The target is a HicB-like antitoxin domain-containing protein: MFFSVGVESPENTHTAYGIIVPAFDRLNYGCISAADEMADIPVMAREVILSVVEEMMLSGAYSVEDITDAGVATYAGESEYAGFDTWFMIDVDLSEFSGKQQRINITLPDVLIKRIDQFIQGNRLEYRDRSHFLAQAARHELTGNHLF

The starting design is an 87-residue minibinder: KARIYVGVQGNTINAALFIDGLNIRLRLNLEEETVTLDISDIESGSSASIEVDYDDYADYAERFEEAESEEELLEIALELIEEILSQ

The predicted pose of the binder on its target:
Amino acid sequence: MFFSVGVESPENTHTAYGIIVPAFDRLNYGCISAADEMADIPVMAREVILSVVEEMMLSGAYSVEDITDAGVATYAGESEYAGFDTWFMIDVDLSEFSGKQQRINITLPDVLIKRIDQFIQGNRLEYRDRSHFLAQAARHELTGNHLF
Amino acid sequence: KARIYVGVQGNTINAALFIDGLNIRLRLNLEEETVTLDISDIESGSSASIEVDYDDYADYAERFEEAESEEELLEIALELIEEILSQ
């Protein structure tokens, strides 16, 4: 999916380049990052987009199809983004957050299954069922969320 | 030397800090009542997210709303990031 990205140049040596992704504003999410150097802006934009999308998916209130981009010309013309002097588009692969459901068979220890079911029951705001829990756990592990 | 950027988007106060090869991003969502801190190491590709209890940090939401300058926003964001990381 293509996202419009706005860049605000720093005013002094203590301020970084500002990075904004406006597509999330209408969904009540902020998607803002920073970079020390212009060369880092695309990688920082990609990472913050993936992080915000993941947070949105974990909320249970959104699907990836809810995310739309209105285009650079639209955002760059809004007074709210007037401080952003450079705009570009970036293609970010969101397929891990969407795609067709696929039924698979797995084998887990029954004690672990019971623990998962009990945890889901106590956390219904975050998890709907086993499939949702397992998908989120797998996504978490695949993003390299190994502790510092 | 840390460089920081702070902005408001989508009822969310956002800060991003780049220090020692780490990108640290704060999201304080006033509507969902969430506080999230992301930490990324660009060179290794490693990342982590820390979600904390919004109620423990609600004072910061008020301070952000009362801030009158970009410099005040930056100071409040740095204090919040340091407090979360000290836990």

The binder's strands lie against target strands carrying Glu8, Gly18, Ile20 and Ile32. Around these are target loops with His14, Asp25, Asp36 and Phe84, and a helical stretch from Met44 to Glu55. All structures and outcomes here are computed, so experiments might show something different. Each variant is made from the best design so far, called the reference, and all substitutions are in the binder.

Does predicted binding go down after Arg3 to Glu, Arg25 to Lys and Ile39 to Arg? In the binder's strands, Arg3 forms a salt bridge with target Asp36, Arg25 touches target Val48, and Ile39 meets target Phe148.

Result: Yes, it falls sharply. The variant cannot be placed reliably on the target. Charge reversal beside Asp36 may contribute, but any of the substitutions could matter.

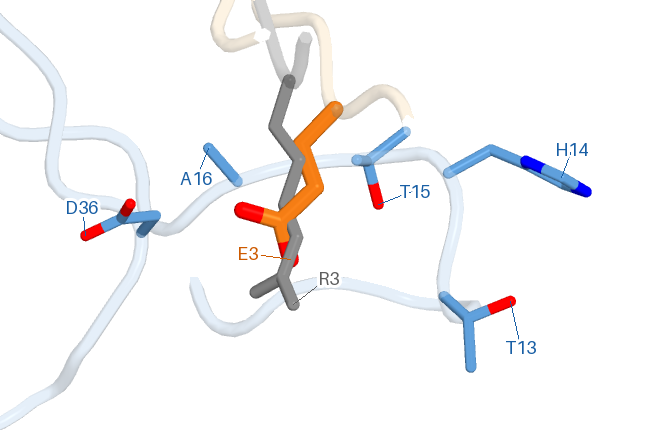
Arg3 to Glu, with the old side chain gray, the new one orange, and target residues including His14 and Asp36 blue. Throughout, dashed lines are the polar contacts of just the one model drawn; the description keeps to bonds found in a majority of the models.

True or false: Gln9 to Phe weakens predicted binding? Gln9, on the first strand, touches target Ile20, Asp25 and Gly30 and hydrogen-bonds to the target backbone.

Result: False; it hardly shifts. In an altered pose, Phe9 lies against target Asp25, Asn28, Tyr29, Gly30 and Ile32, perhaps offsetting the lost hydrogen bonds.

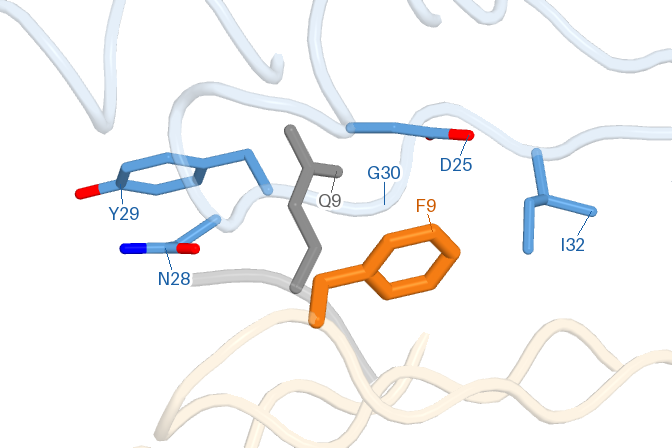
Gln9 to Phe near target Asp25, Tyr29 and Ile32.

Is the Asn23 to Val variant a stronger predicted binder than the reference? Asn23, on the third strand, rests against target Met44.

Result: No, about equivalent. Valine keeps that contact, which apparently needs no amide.

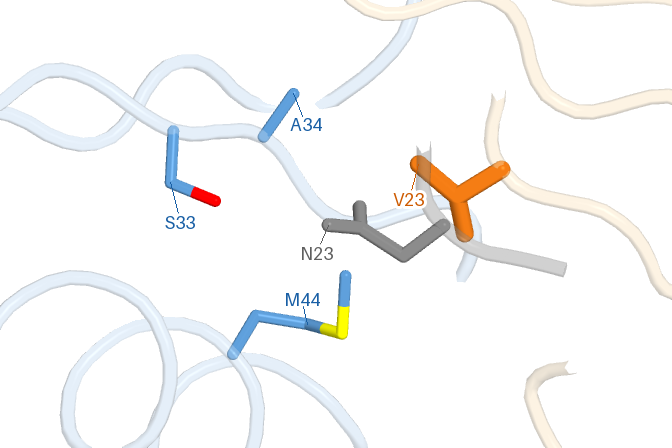
Asn23 to Val near target Ser33, Ala34 and Met44.

If we introduce Arg3 to Glu alone, should we expect improvement? Besides pairing with target Asp36, Arg3 lies along target His14, Thr15 and Ala16.

Result: No, expect a decline. No dependable pose emerges, plausibly because attraction to Asp36 becomes repulsion.

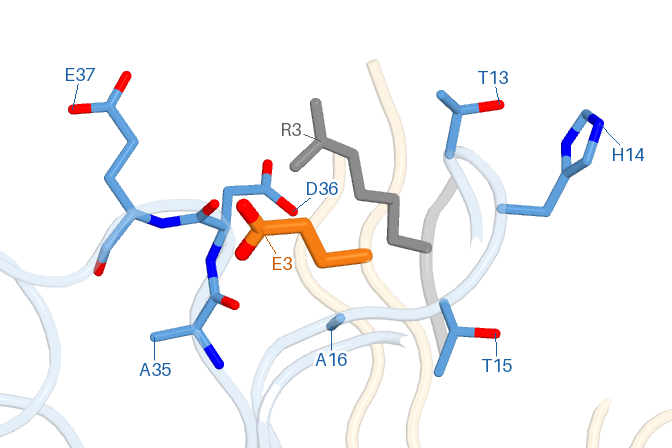
Arg3 to Glu, overlaid on the earlier pose near target Asp36 and Glu37.

How do Gly7 to Asp, Gln9 to Phe and Arg27 to Leu change affinity? Gly7 grazes target Ile32, Gln9 bonds to the target backbone, and third-strand Arg27 pairs with target Glu55.

Result: Predicted affinity is about unchanged. The pose shifts and Phe9 meets target Asp25, Asn28 and Tyr29, while Asp7 and Leu27 make only glancing contact. The Glu55 salt bridge seems dispensable in this combination.

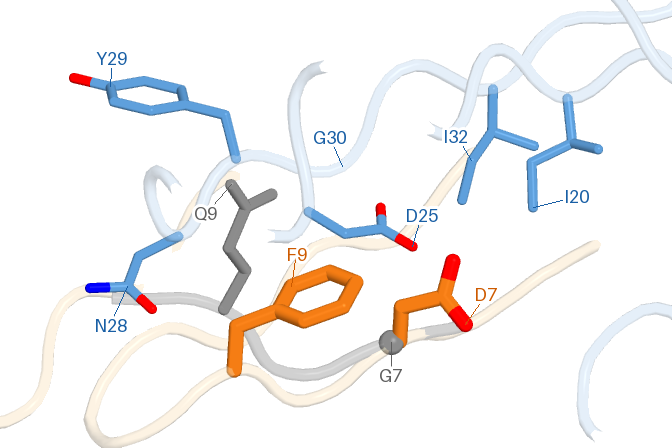
Gln9 to Phe and Gly7 to Asp near target Ile20, Asp25 and Tyr29.

Should we expect Ile4 to Arg to boost binding? Ile4, on the first strand, only brushes target His14, Thr15 and Ala16.

Result: No, expect a decline. The pose becomes uncertain, and such faint original contacts do not explain the loss.

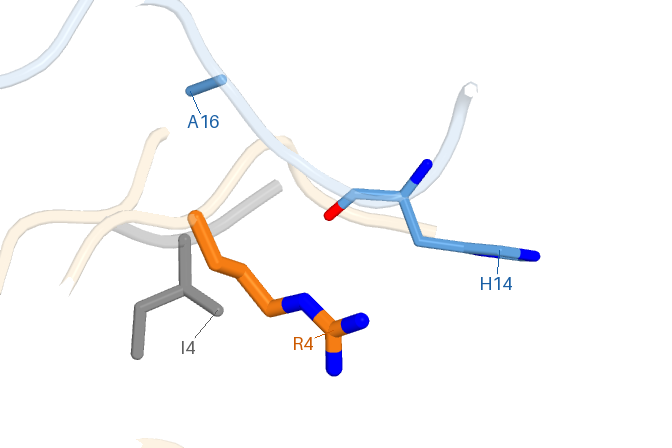
Ile4 to Arg, overlaid on the earlier pose near target His14 and Ala16.

Does predicted binding drop after Ile4 to Asn, Asn23 to Glu and Ile39 to Phe? The old residues respectively skim the target's His14 loop, touch its Met44 and touch its Phe148.

Result: Yes, it drops, and the starting design remains the reference. Without a trustworthy pose, contacts cannot identify the cause.

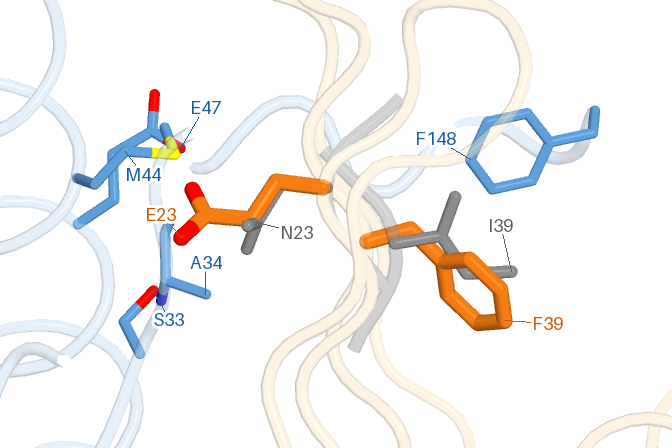
Asn23 to Glu and Ile39 to Phe, overlaid on the earlier pose near target Met44 and Phe148.

True or false: Leu74 to Lys weakens predicted binding? Leu74 sits in the binder's second helix, with no lasting target contact.

Result: False; it strengthens, and this variant becomes the reference. Lys74 makes no steady contact either, but the pose shifts: binder Lys1 takes over from Arg3 at target Thr15 and the Asp36 backbone. The effect is presumably indirect.

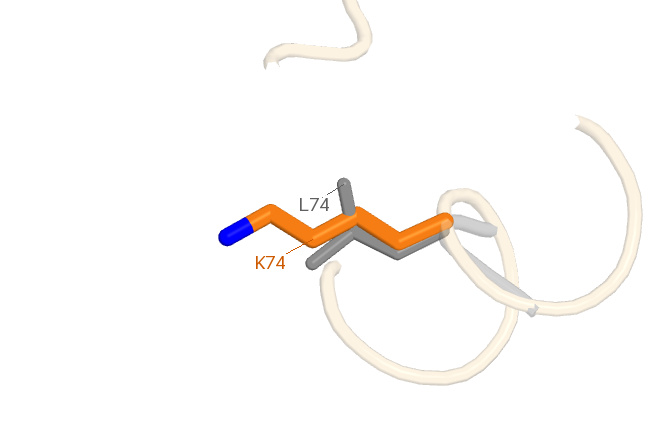
Leu74 to Lys, with no target residue close enough to draw.

Is the Gly7 to Leu variant a stronger predicted binder than the reference? Gly7, on the first strand, now has no consistent target partner.

Result: Yes, stronger, and Leu7 is carried forward. It rests on target Ile32, probably filling hydrophobic space that glycine leaves empty. Binder Gln9 and Asn14 also gain hydrogen bonds to the target backbone.

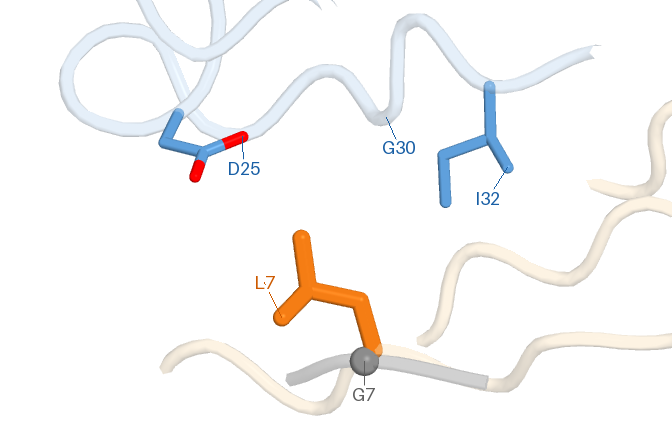
Gly7 to Leu near target Asp25, Gly30 and Ile32.

If we introduce Arg27 to Val, should we expect improvement? Arg27 now lies against target Tyr29 and hydrogen-bonds to the backbone of target Asn28.

Result: No, expect a steep decline. Valine loses both contacts and seems too short to reach. Leucine is tolerated here in the earlier combination, but that starts from a pose where Arg27 has a different partner.

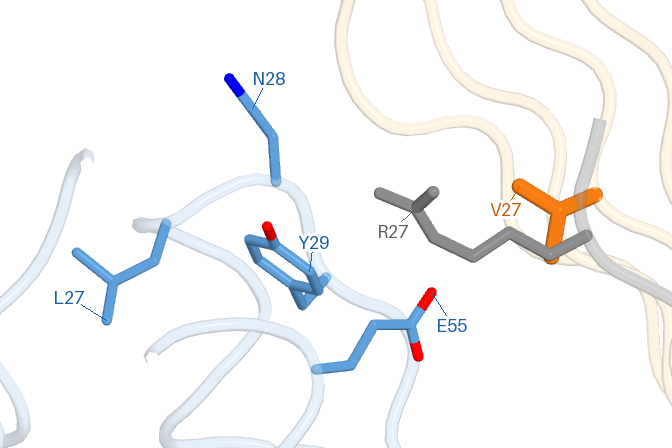
Arg27 to Val near target Asn28, Tyr29 and Glu55.

How does Tyr5 to Asn change affinity? Tyr5, on the first strand, hydrogen-bonds to target Glu8 and covers target Gly18, Ile32 and Phe84.

Result: It is predicted to lower affinity greatly. No reliable pose remains, suggesting that a small polar side chain cannot replace the ring on this nonpolar patch.

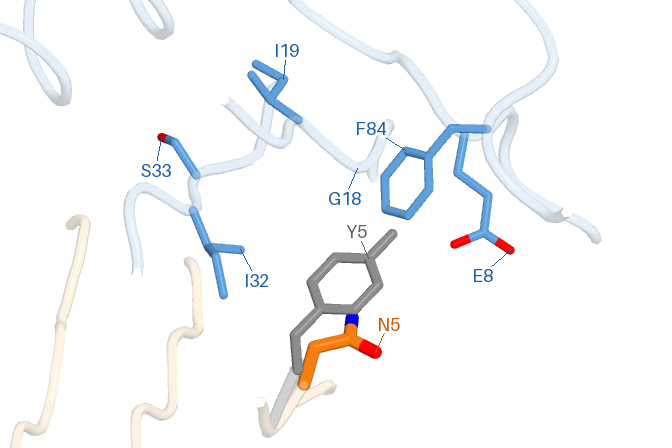
Tyr5 to Asn, overlaid on the earlier pose near target Glu8, Ile32 and Phe84.

Should we expect Lys1 to Glu, Arg3 to Val and Leu7 to Arg to boost binding? Lys1 and Arg3 form salt bridges with target Glu37 and Glu8 respectively, and Leu7 touches target Ile32.

Result: No, expect a large decline. In a shifted pose, Arg7 pairs with target Asp25 and Glu80, but the old salt bridges vanish, as do binder Ala2's backbone bonds. Loosening the start of the chain probably outweighs the gain.

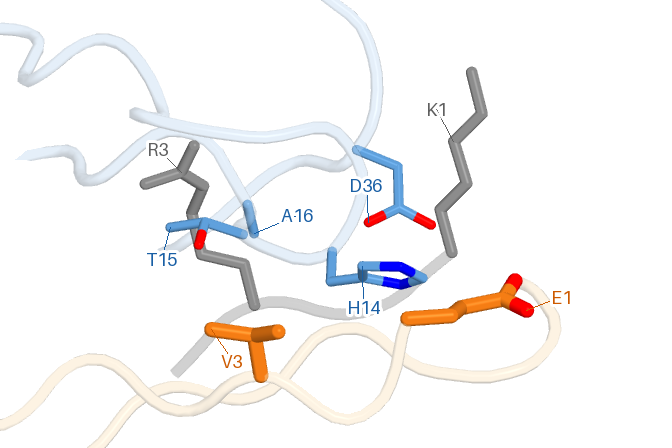
Arg3 to Val and Lys1 to Glu near target His14, Thr15 and Asp36.

Does predicted binding go down after Arg3 to Trp, Thr12 to Asn and Ile42 to Tyr? Arg3 pairs with target Glu8, second-strand Thr12 grazes target Asn28, and loop residue Ile42 touches target Val43, Met44 and Glu47.

Result: No, it goes up, and all three enter the reference. Trp3 hydrogen-bonds to Glu8 and spreads over target Gly18, Ile32, Ser33, Ala34 and Phe84. Asn12 hydrogen-bonds to Asn28, Tyr42 keeps the helix contacts, and binder Tyr5 switches its hydrogen bond to target Glu80's backbone. This variant alone cannot apportion the credit.

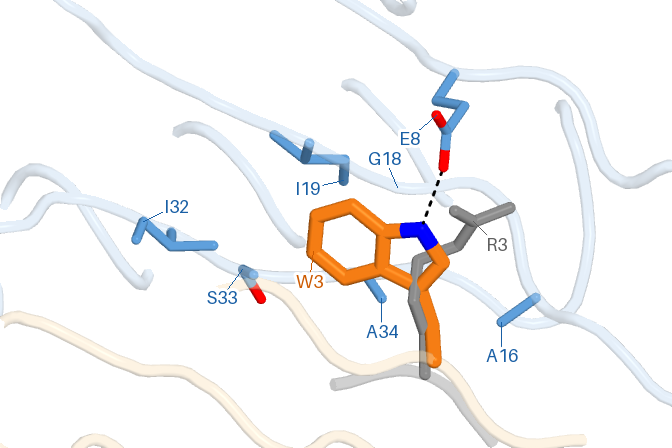
Arg3 to Trp near target Glu8, Gly18 and Ile32.

True or false: reverting Trp3 to Arg weakens predicted binding? Trp3 spans the target strands around Gly18 and Ile32.

Result: True, it weakens. Arginine restores the salt bridge with target Glu8 but misses Ile32 and Phe84, so broad aromatic coverage appears worth more than the charge pair.

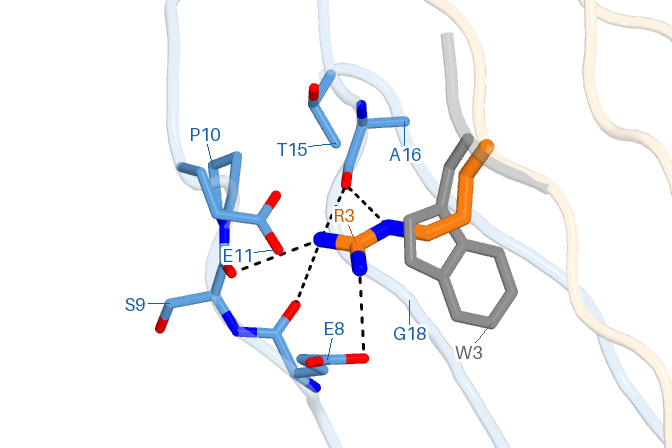
Trp3 to Arg near target Glu8, Ala16 and Gly18.

Is the Tyr42 to Ile variant a stronger predicted binder than the reference? Tyr42 leans on target Val43, Met44 and Glu47.

Result: No, weaker. In this background isoleucine reaches only Met44, suggesting that the larger ring covers the helix better.

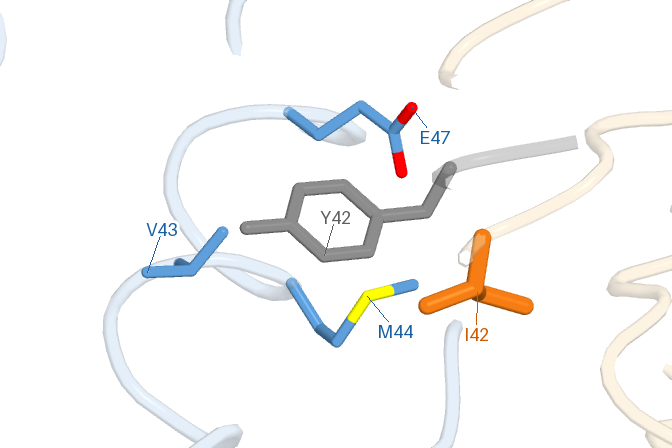
Tyr42 to Ile near target Val43, Met44 and Glu47.

If we introduce Lys1 to Met, Trp3 to Arg and Tyr42 to Val, should we expect improvement? Lys1 contacts the target's His14 and Asp36 loops, Trp3 its strands, and Tyr42 its helix.

Result: No, expect a decline. Met1 keeps only target His14, Arg3 moves into Lys1's former place, and Val42 loses target Val43. Backbone pairing passes from binder Ala2 to Ile4, suggesting that the strand slips.

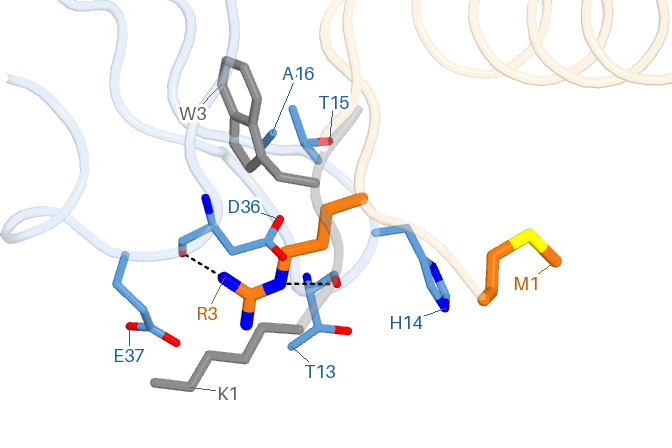
Trp3 to Arg and Lys1 to Met near target His14, Asp36 and Glu37.

How do Trp3 to Arg, Gln9 to Glu and Asn12 to Thr change affinity? The old residues hydrogen-bond to target Glu8, Glu80 and Asn28 respectively.

Result: They are predicted to lower it greatly. The aromatic coverage goes, Thr12 touches Asn28 without bonding, and Glu9 sits near target Asp25 and Glu80. Repulsion among these acids may add to the cost of losing tryptophan.

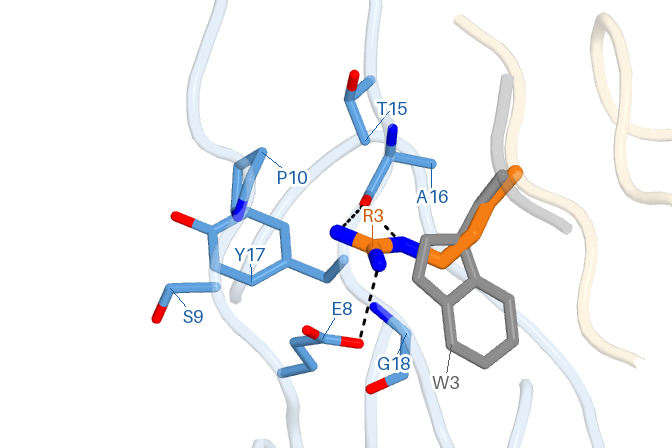
Trp3 to Arg near target Glu8, Ala16 and Tyr17.

Should we expect Lys1 to Tyr, Asn23 to Ile and Arg27 to Val to boost binding? Lys1 pairs with target Glu37, Asn23 now hydrogen-bonds to target Ser33 and the Ile32 backbone, and Arg27 touches target Tyr29.

Result: No, expect a decline. Tyr1 and Ile23 merely skim the target, and Val27 has no stable partner. Each loss could contribute.

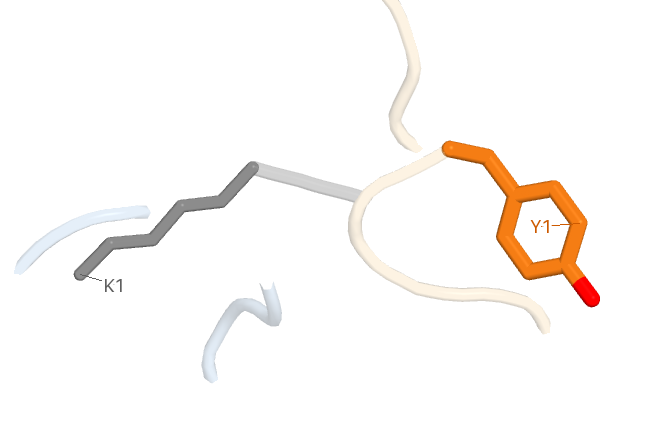
Lys1 to Tyr, with no target residue close enough to draw.

Does predicted binding fall after Tyr5 to Leu? Tyr5 now covers target Ile20, Ile32 and Phe84 and hydrogen-bonds to target Glu80's backbone.

Result: Yes, it falls sharply. Leucine keeps Ile32 and Phe84 but loses Ile20 and the hydrogen bond, so hydrophobicity alone seems insufficient.

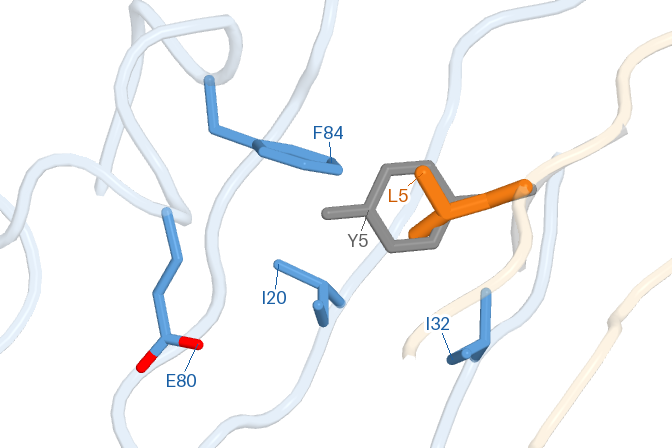
Tyr5 to Leu near target Ile20, Ile32, Glu80 and Phe84.

The best design overall carries Arg3 to Trp, Gly7 to Leu, Thr12 to Asn, Ile42 to Tyr and Leu74 to Lys. It has a confidently modelled interface and is predicted to be far better than the start: KAWIYVLVQGNNINAALFIDGLNIRLRLNLEEETVTLDISDYESGSSASIEVDYDDYADYAERFEEAESEEELKEIALELIEEILSQ

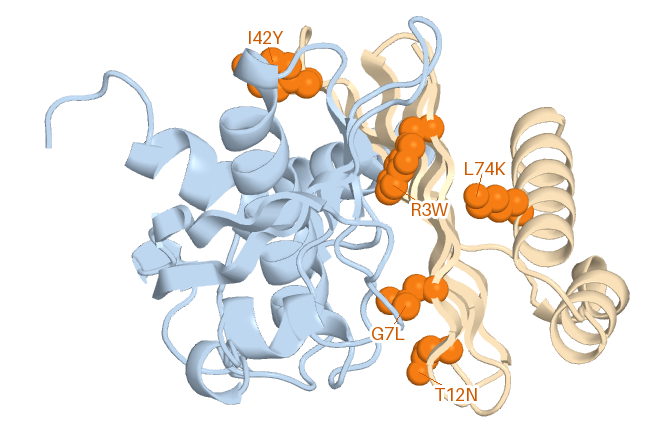
The final complex, with the target pale blue, the binder pale orange and the changed side chains as orange spheres.

For this target, the predictions favor a binder whose first strand carries much of the interface. Trp3 and Tyr5 supply rings that cover the patch around target Ile32 and Phe84 while also hydrogen-bonding, and leucine is preferred to glycine at position 7. Elsewhere on the binder, they favor a long Arg27 reaching target Tyr29, an aromatic Tyr42 against the target helix, and Lys74, whose benefit direct contacts do not explain. Positive Lys1 near target Glu37 and polar Asn12 near target Asn28 look useful, though neither is tested alone.

The predictions argue against shrinking the aromatic residues or shortening Arg27 once it reaches Tyr29. They also disfavor acidic side chains facing the target's own acids, most clearly at binder position 3 and possibly at positions 1 and 9.